A binder for this site on the peptidoglycan-binding protein LysM from Campylobacterota faces a mixed chemical problem. It has to cover the target's nonpolar Val41, Ile54, Ile83, Met85 and Ile88 while accommodating its polar and charged Asp38, Asp80, Gln81 and Glu90, which are costly to take out of water without a partner.

Target sequence: MGFFDFISNAGKKILGKGDDSAAIKEEIESSFDELPVDGLVVNVEGDTVTLAGIAQDYPTREKAILIAGNVEGIAKVNADQLITMEQISEESVKEIPEEIFYTIEKGDTLWGIATKYYDDGSLYTHIVDANLEVIKNADLIYPGQTIRIPEVLA

Starting binder, a 90-residue miniprotein: GKPLKKLAKALVRYIKKYGKEERIAKIIVNRFPPSIIEALVELAKEGDETYKELLKKIKKVEKESGKKDAKEFLDKNPELKEIYEKIINQ

Backbone model:
């Protein structure tokens, strides 16, 4: 699964100022305290961003996708070439965490989604915190929007 | 070009640290644009044998998979193909 849909008329206004690929690359790199995506390549064609590189883990890969997609003018992120170290180290390991992207359906609430994934709706704040690039507050989610469901650990 | 050189370097850093050359070659053949071959050739010319060995593994993996994307890319780029063939036939 490497393609993600985004709302193109919303997001950070960084395109149209010369090198669009460089602008998105900088936005991704500046969001991390350390550079957790080795060899990051960003290519912008029309409303589609293609990402390539080696992400340290699945949450890092997901964050890069969300940042690239939360750019005004971008409707799609192709991340098939953005691989994780886990994907390289093990071809068939079933213990590798699944990529947990959820596409919001009509009638969803973050509480309901948190109940589904964590068995505890009150943990919805972790979903908000993991998706600040696309969720401005807990009441503003949209059907068709793709969000990540973070792992909640003690 | 130059962005793919950074990616190629990252892949080889992984190989040198953790191995998994054949797994990386399979990922390259199945997911990456064939223009990464150009980046690998340029880096192999600089003398690091790991890039040359990866190019050989990519050729083997592509042939075994039946894919032709790298072959077709090289056929469209004859100057690159000449350098590539000198590298992999050693």
């Amino acid at each position: 699964m490497g393609f993600f849909d985004f709302i193109s008329n919303a997001g950070k206004k960084i395109l149209g100022k010369g090198d669009d690929s460089a602008a998105i690359k900088e936005e991704i790199e500046s969001s991390f305290d350390e550079l957790p995506v080795d060899g990051l390549v960003v290519n912008v064609e029309g409303d589609t961003v293609t990402l390539a590189g080696i992400a340290q883990d699945y949450p890092t890969r997901e964050k890069a996708i969300l940042i690239a997609g939360n750019v005004e003018g971008i409707a799609k992120v192709n991340a098939d070439q953005l691989i994780t170290m886990e994907q390289i180290s093990e071809e068939s390991v079933k213990e590798i965490p699944e990529e947990i992207f959820y596409t919001i359906e009509k009638g969803d609430t973050l509480w309901g989604i948190a109940t589904k994934y964590y068995d505890d709706g009150s943990l919805y704040t972790h979903i908000v915190d993991a998706n600040l690039e696309v969720i401005k507050n807990a009441d503003l989610i949209y059907p068709g929007q793709t969000i990540r469901i973070p792992e909640v650990l003690a | 070009g130059k962005p793919l050189k950074k990616l190629a370097k990252a892949l080889v850093r992984y190989i040198k640290k953790y191995g998994k050359e054949e797994r990386i070659a399979k990922i390259i053949v199945n997911r990456f644009p064939p223009s990464i071959i150009e980046a690998l050739v340029e880096l192999a010319k600089e003398g690091d044998e790991t890039y040359k060995e990866l190019l050989k593994k990519i050729k083997k993996v592509e042939k075994e998979s039946g894919k032709k994307d790298a072959k077709e890319f090289l056929d469209k780029n004859p100057e690159l193909k000449e350098i590539y063939e000198k590298i992999i036939n050693q």

At the start, the binder's first helix lay against target Asp38, Gly53, Ile54 and Met85. Its second helix covered target Ile83 and Ile88, and the following loop reached target Gln81. Each design edited the best binder so far, called the baseline. All structures and effects on binding were computed rather than measured, so they may be mistaken.

The first design was A10Y+R23E. Binder Ala10 had rested against target Asp38, while Arg23 had hydrogen-bonded to the backbone of target Gln87 and leaned on target Ile88. Computed binding went down sharply, and no reliable bound arrangement emerged. Tyrosine may have crowded the first helix's contact, and glutamate may have been repelled by target Glu90.

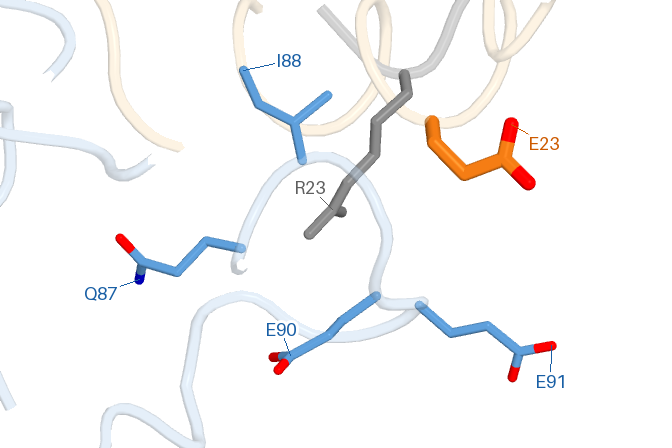
R23E is shown near target Gln87, Ile88, Glu90 and Glu91, with the old side chain gray, the new one orange and target residues blue. These views use one predicted model apiece and draw its polar contacts as dashes; the description keeps to bonds found in a majority of the models.

K20L+I27L+F32I+P33D came next. Binder Lys20 had bonded to the backbone of target Ser89, Ile27 had covered target Ile83 and Ile88, Phe32 had met target Gln81 and Ile83, and Pro33 had grazed target Gln81. This was a far poorer predicted binder. Its placement was uncertain, leaving no contacts to show which edit mattered.

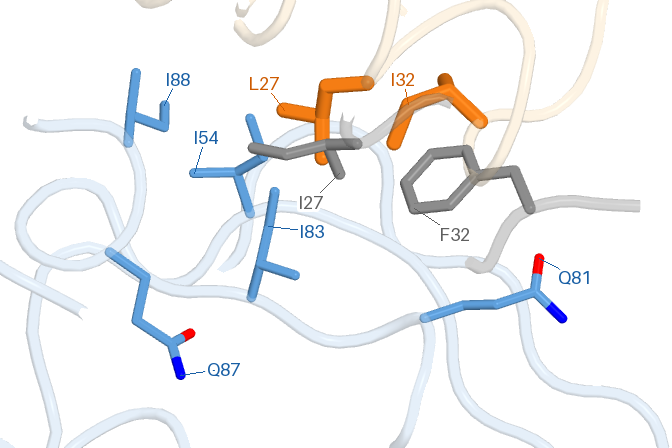
I27L and F32I are shown with target Ile54, Gln81, Ile83, Gln87 and Ile88.

K6S+I24W+F32N+P33Q altered the same two positions beside target Gln81, along with binder Lys6, near the like charge of target Lys25, and binder Ile24, which sat on target Ile88. Predicted affinity decreased greatly, and the complex could not be modelled with confidence. Any relief of repulsion was perhaps outweighed by tryptophan's bulk or the loop edits.

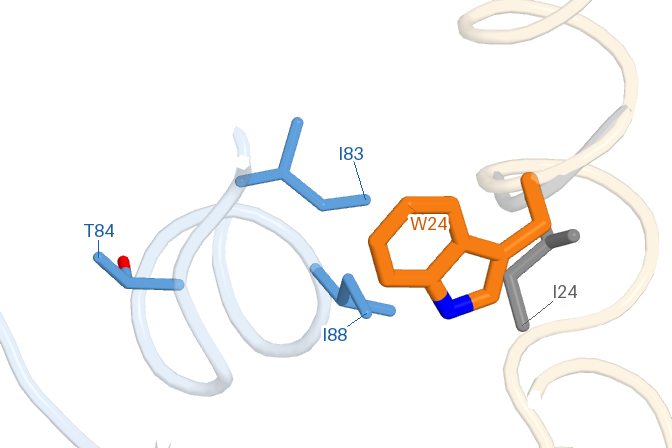
I24W is overlaid on the baseline's pose beside target Ile83, Thr84 and Ile88.

In L11M+Y14W+I27F+R31N, binder Leu11 had touched target Ile54, Tyr14 target Met85 and Ile88, and Ile27 target Ile83 and Ile88. Binder Arg31 had made a backbone hydrogen bond to target Gln81. The set was predicted to impair binding severely. The new Trp14 bonded to target Asp38, and Asn31 kept the old bond and added one to the backbone of target Asp80. However, both new rings lacked contact with target Ile88, Met11 only brushed target Ile54, and binder Phe32 left target Ile83. Extra hydrogen bonds apparently did not repay the lost packing.

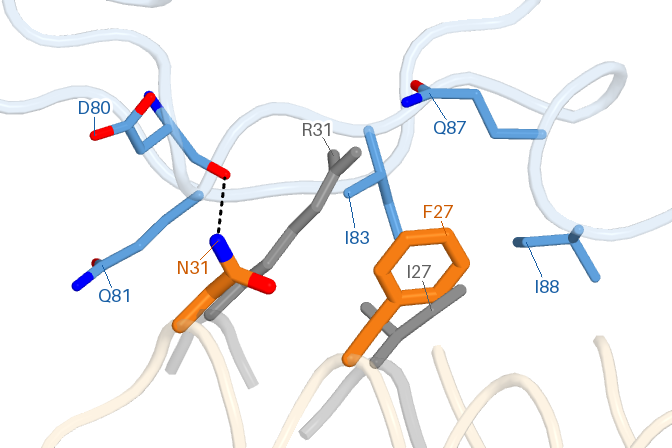
R31N and I27F appear with target Asp80, Gln81, Ile83, Gln87 and Ile88.

A10E+K20P+R23E+K45E replaced binder residues that had touched target Asp38, Ser89, Gln87 and Ile88, plus Lys45 in the binder's third helix, which had no lasting contact. The combination was predicted to be very harmful and gave no trustworthy complex. Adding three glutamates while removing three positive charges probably suited this acidic site badly.

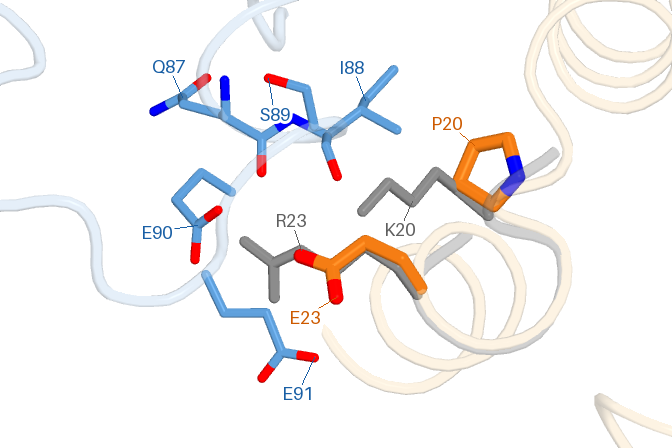
R23E and K20P are overlaid on the baseline's pose near target Gln87, Ile88, Ser89, Glu90 and Glu91.

L7F+R31K changed binder Leu7, which lay over target Gly53, and Arg31, whose backbone bonded to target Gln81. Computed binding went down. Phe7 merely kept the contact with target Gly53, while Lys31 lost the hydrogen bond. Binder Pro3 and Phe32 also came away from target Val41 and Ile83, respectively, suggesting a looser fit in this setting.

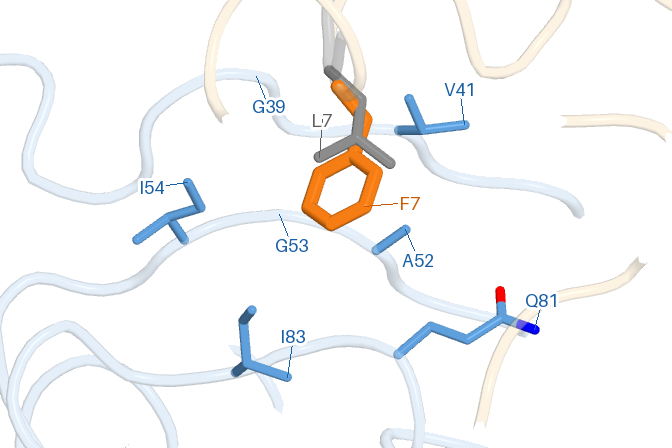
L7F is shown among target Gly39, Val41, Ala52, Gly53, Ile54, Gln81 and Ile83.

L11Y+R13A+Y14Q+K20Q replaced binder Arg13, which had a salt bridge to target Asp38, and three residues touching target Ile54, Met85, Ile88 and Ser89. Predicted affinity decreased steeply. The binder found no convincing position, plausibly because a charge pair and the neighboring nonpolar packing were disturbed together.

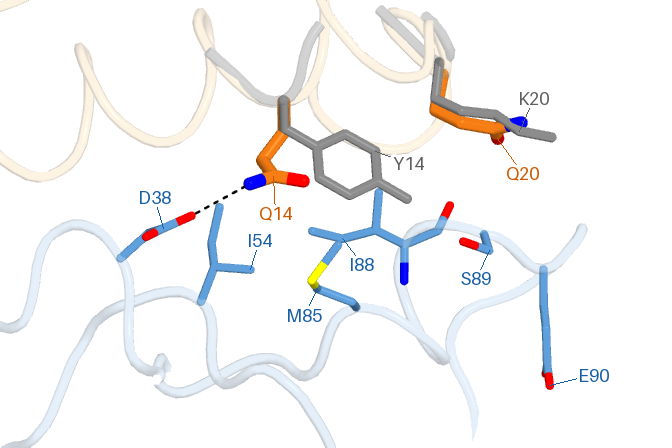
Y14Q and K20Q appear with target Asp38, Ile54, Met85, Ile88, Ser89 and Glu90.

P3Y+I27F put aromatic rings where binder Pro3 had met target Val41 and binder Ile27 had met target Ile83 and Ile88. The pair was predicted to impair binding. Both rings kept those partners, and Phe27 also reached target Gln87, but the binder's following loop lost its backbone bond to target Gln81 and its packing against target Ile83. The larger residue at position 27 may have displaced that loop.

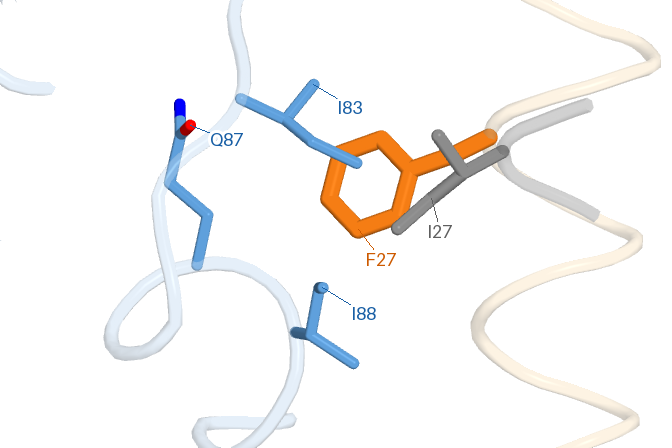
I27F is shown against target Ile83, Gln87 and Ile88.

R13P+Y14L edited neighbors in the binder's first helix, one paired with target Asp38 and the other lying on target Met85 and Ile88. The result was a much poorer predicted binder. Leu14 touched target Ile54 and Met85, but Pro13 made no stable contact. The missing salt bridge is a likely cause, as is proline's tendency to disrupt a helix.

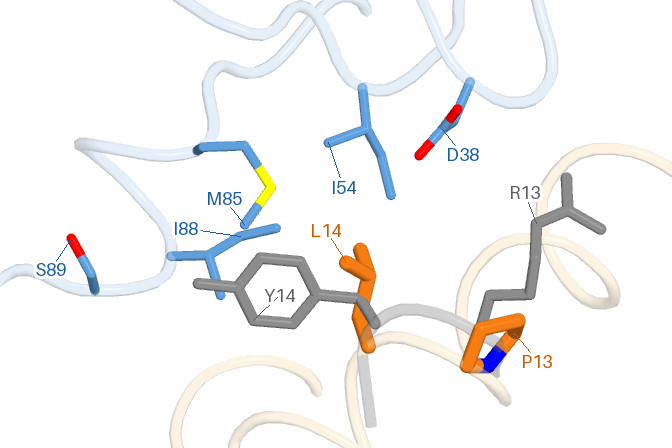
Y14L and R13P appear with target Asp38, Ile54, Met85, Ile88 and Ser89.

L7I+A10I+K20G+R31N changed the binder's contacts with target Gly53, Asp38, Ser89 and Gln81, in that order. Predicted affinity decreased. Ile10 stayed on target Asp38 and Asn31 bonded to the backbone of target Asp80, but Ile7 and Gly20 only skimmed the surface. Hydrogen bonds to target Gln81, Gln87 and Ser89 disappeared, probably outweighing the gains.

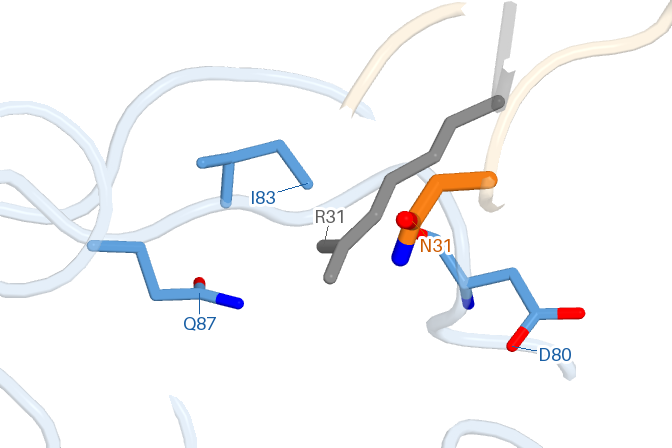
R31N is shown beside target Asp80, Ile83 and Gln87.

In P3I+L4Y+Y14K+P33D, binder Pro3 had touched target Val41, Leu4 had lacked a regular partner, Tyr14 had covered target Met85 and Ile88, and Pro33 had grazed target Gln81. Computed binding went up, and all four edits entered the baseline. Lys14 formed a salt bridge with target Asp38 while lying along target Ile54 and Met85, a good use of a charged tip on a long hydrocarbon chain. Ile3 stayed on target Val41. Tyr4 and the backbone of Asp33 both bonded to target Gln81, although binder Arg31 stopped doing so. The new polar contacts may explain the gain, but no edit was tested alone.

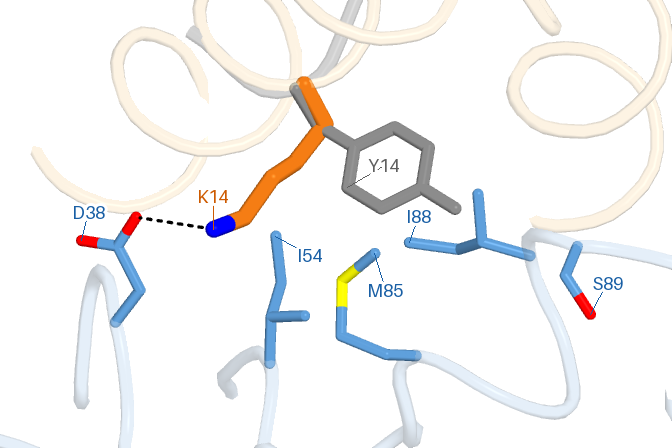
Y14K is shown with target Asp38, Ile54, Met85, Ile88 and Ser89.

I24H+I27L, made on this new baseline, replaced the second helix's isoleucines that together covered target Ile83 and Ile88. It was predicted to be strongly harmful, and no dependable binding mode remained. Histidine may have been too polar or poorly shaped for this patch, and even leucine's different branching could have contributed.

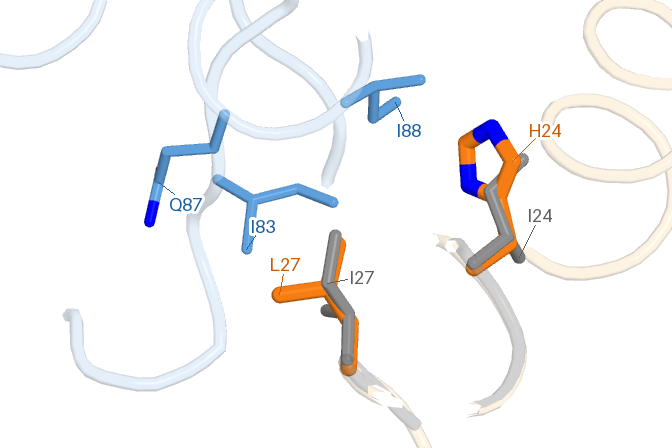
I27L and I24H are overlaid on the baseline's pose at target Ile83, Gln87 and Ile88.

L7F+R31P changed binder Leu7, over target Gly53, and Arg31, which by then bonded to the backbone of target Asp80. The pair was predicted to improve binding and was carried forward. Phe7 now spread across target Ala52, Gly53, Ile54, Gln81 and Ile83, where glycine's lack of a side chain presumably left room for a ring. Pro31 rested on target Asp80 and made a backbone hydrogen bond to target Gln81, while binder Tyr4 exchanged its bond to that glutamine for packing on target Ala52. L7F had fared worse alongside R31K, so its fit likely depended on the proline, the previously adopted edits, or both.

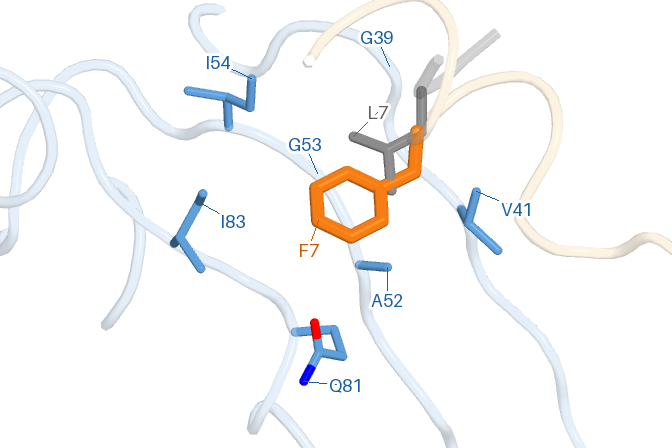
L7F appears among target Gly39, Val41, Ala52, Gly53, Ile54, Gln81 and Ile83.

I3L+A10K+L11N+F32Y followed. In the updated baseline, Ile3 had touched target Asn43, Ala10 target Asp38 and Ile54, and Leu11 target Ile54, while Phe32 had scarcely reached target Gln81. Computed binding went far down, with no well-defined complex. A long lysine and a polar asparagine may have spoiled the close cover over target Ile54.

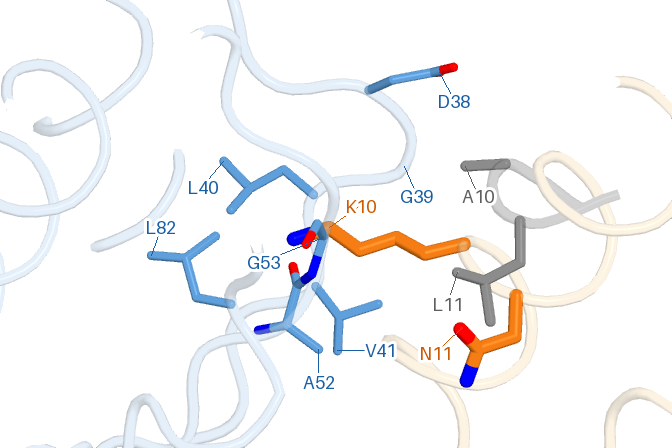
A10K and L11N are overlaid on the baseline's pose near target Asp38, Gly39, Leu40, Val41, Ala52, Gly53 and Leu82.

I3V+R13I+K20R+R23E replaced binder Ile3 on target Asn43, Lys20 on target Ile88, and the arginines that formed salt bridges with target Asp38 and Glu90. A large decrease in predicted affinity followed. Val3 met target Val41 and Arg20 bonded to the backbones of target Ile88 and Ser89, but neither Ile13 nor Glu23 held a contact. Losing both salt bridges probably dominated.

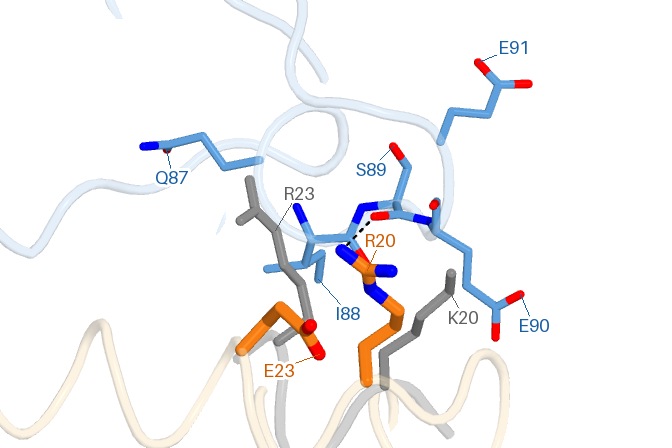
K20R and R23E are shown with target Gln87, Ile88, Ser89, Glu90 and Glu91.

In Y4A+R23Q+P31N+D33N, binder Tyr4 had lain on target Ala52, Arg23 had paired with target Glu90, and Pro31 and Asp33 had together engaged target Asp80 and Gln81. This was a far poorer predicted binder. Gln23 bonded to the target's backbone but could not form the salt bridge, Ala4 and Asn33 only brushed target Gln81, and Asn31 had no consistent partner. Several losses likely added up.

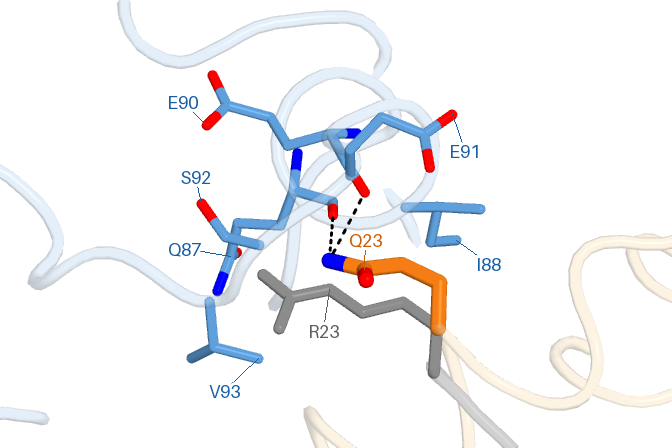
R23Q is shown near target Gln87, Ile88, Glu90, Glu91, Ser92 and Val93.

The best design overall was P3I+L4Y+L7F+Y14K+R31P+P33D, a far better predicted binder than the start, with a confidently modelled interface.

Its sequence: GKIYKKFAKALVRKIKKYGKEERIAKIIVNPFDPSIIEALVELAKEGDETYKELLKKIKKVEKESGKKDAKEFLDKNPELKEIYEKIINQ

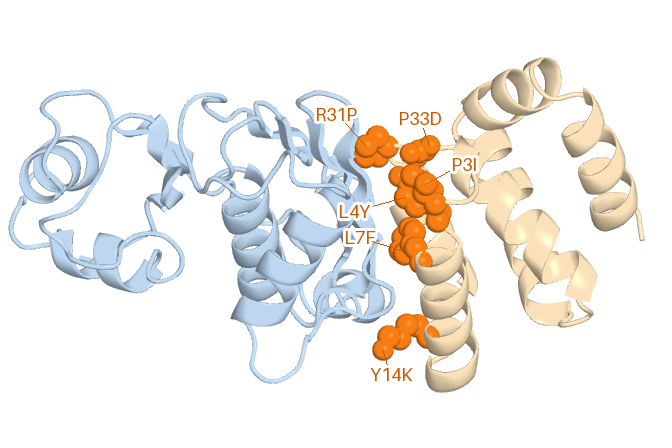
The whole final complex is shown with the target pale blue, the binder pale orange and side chains that differ from the start as orange spheres.

The predictions favored a closely fitted nonpolar center. Binder Phe7 lay over target Gly53 and its neighbors, with Tyr4 on target Ala52, small Ala10 and nonpolar Leu11 on target Ile54, and Ile24 and Ile27 on the patch formed by target Ile83 and Ile88. Around that center they favored long, positive side chains: binder Arg13 and Lys14 for target Asp38, and binder Arg23 for target Glu90. In the binder's loop, the preferred combination was Pro31 and Asp33, with a backbone hydrogen bond to target Gln81.

Because edits always came in groups, the warnings for individual positions are inferences. The predictions disfavored designs that removed binder Arg13 or Arg23, placed glutamate near the target's acids, enlarged binder Ala10, or replaced binder Leu11, Ile24 or Ile27. Larger rings and extra hydrogen bonds did not reliably raise predicted affinity, so each is best judged together with the packing and charge pairs it displaces.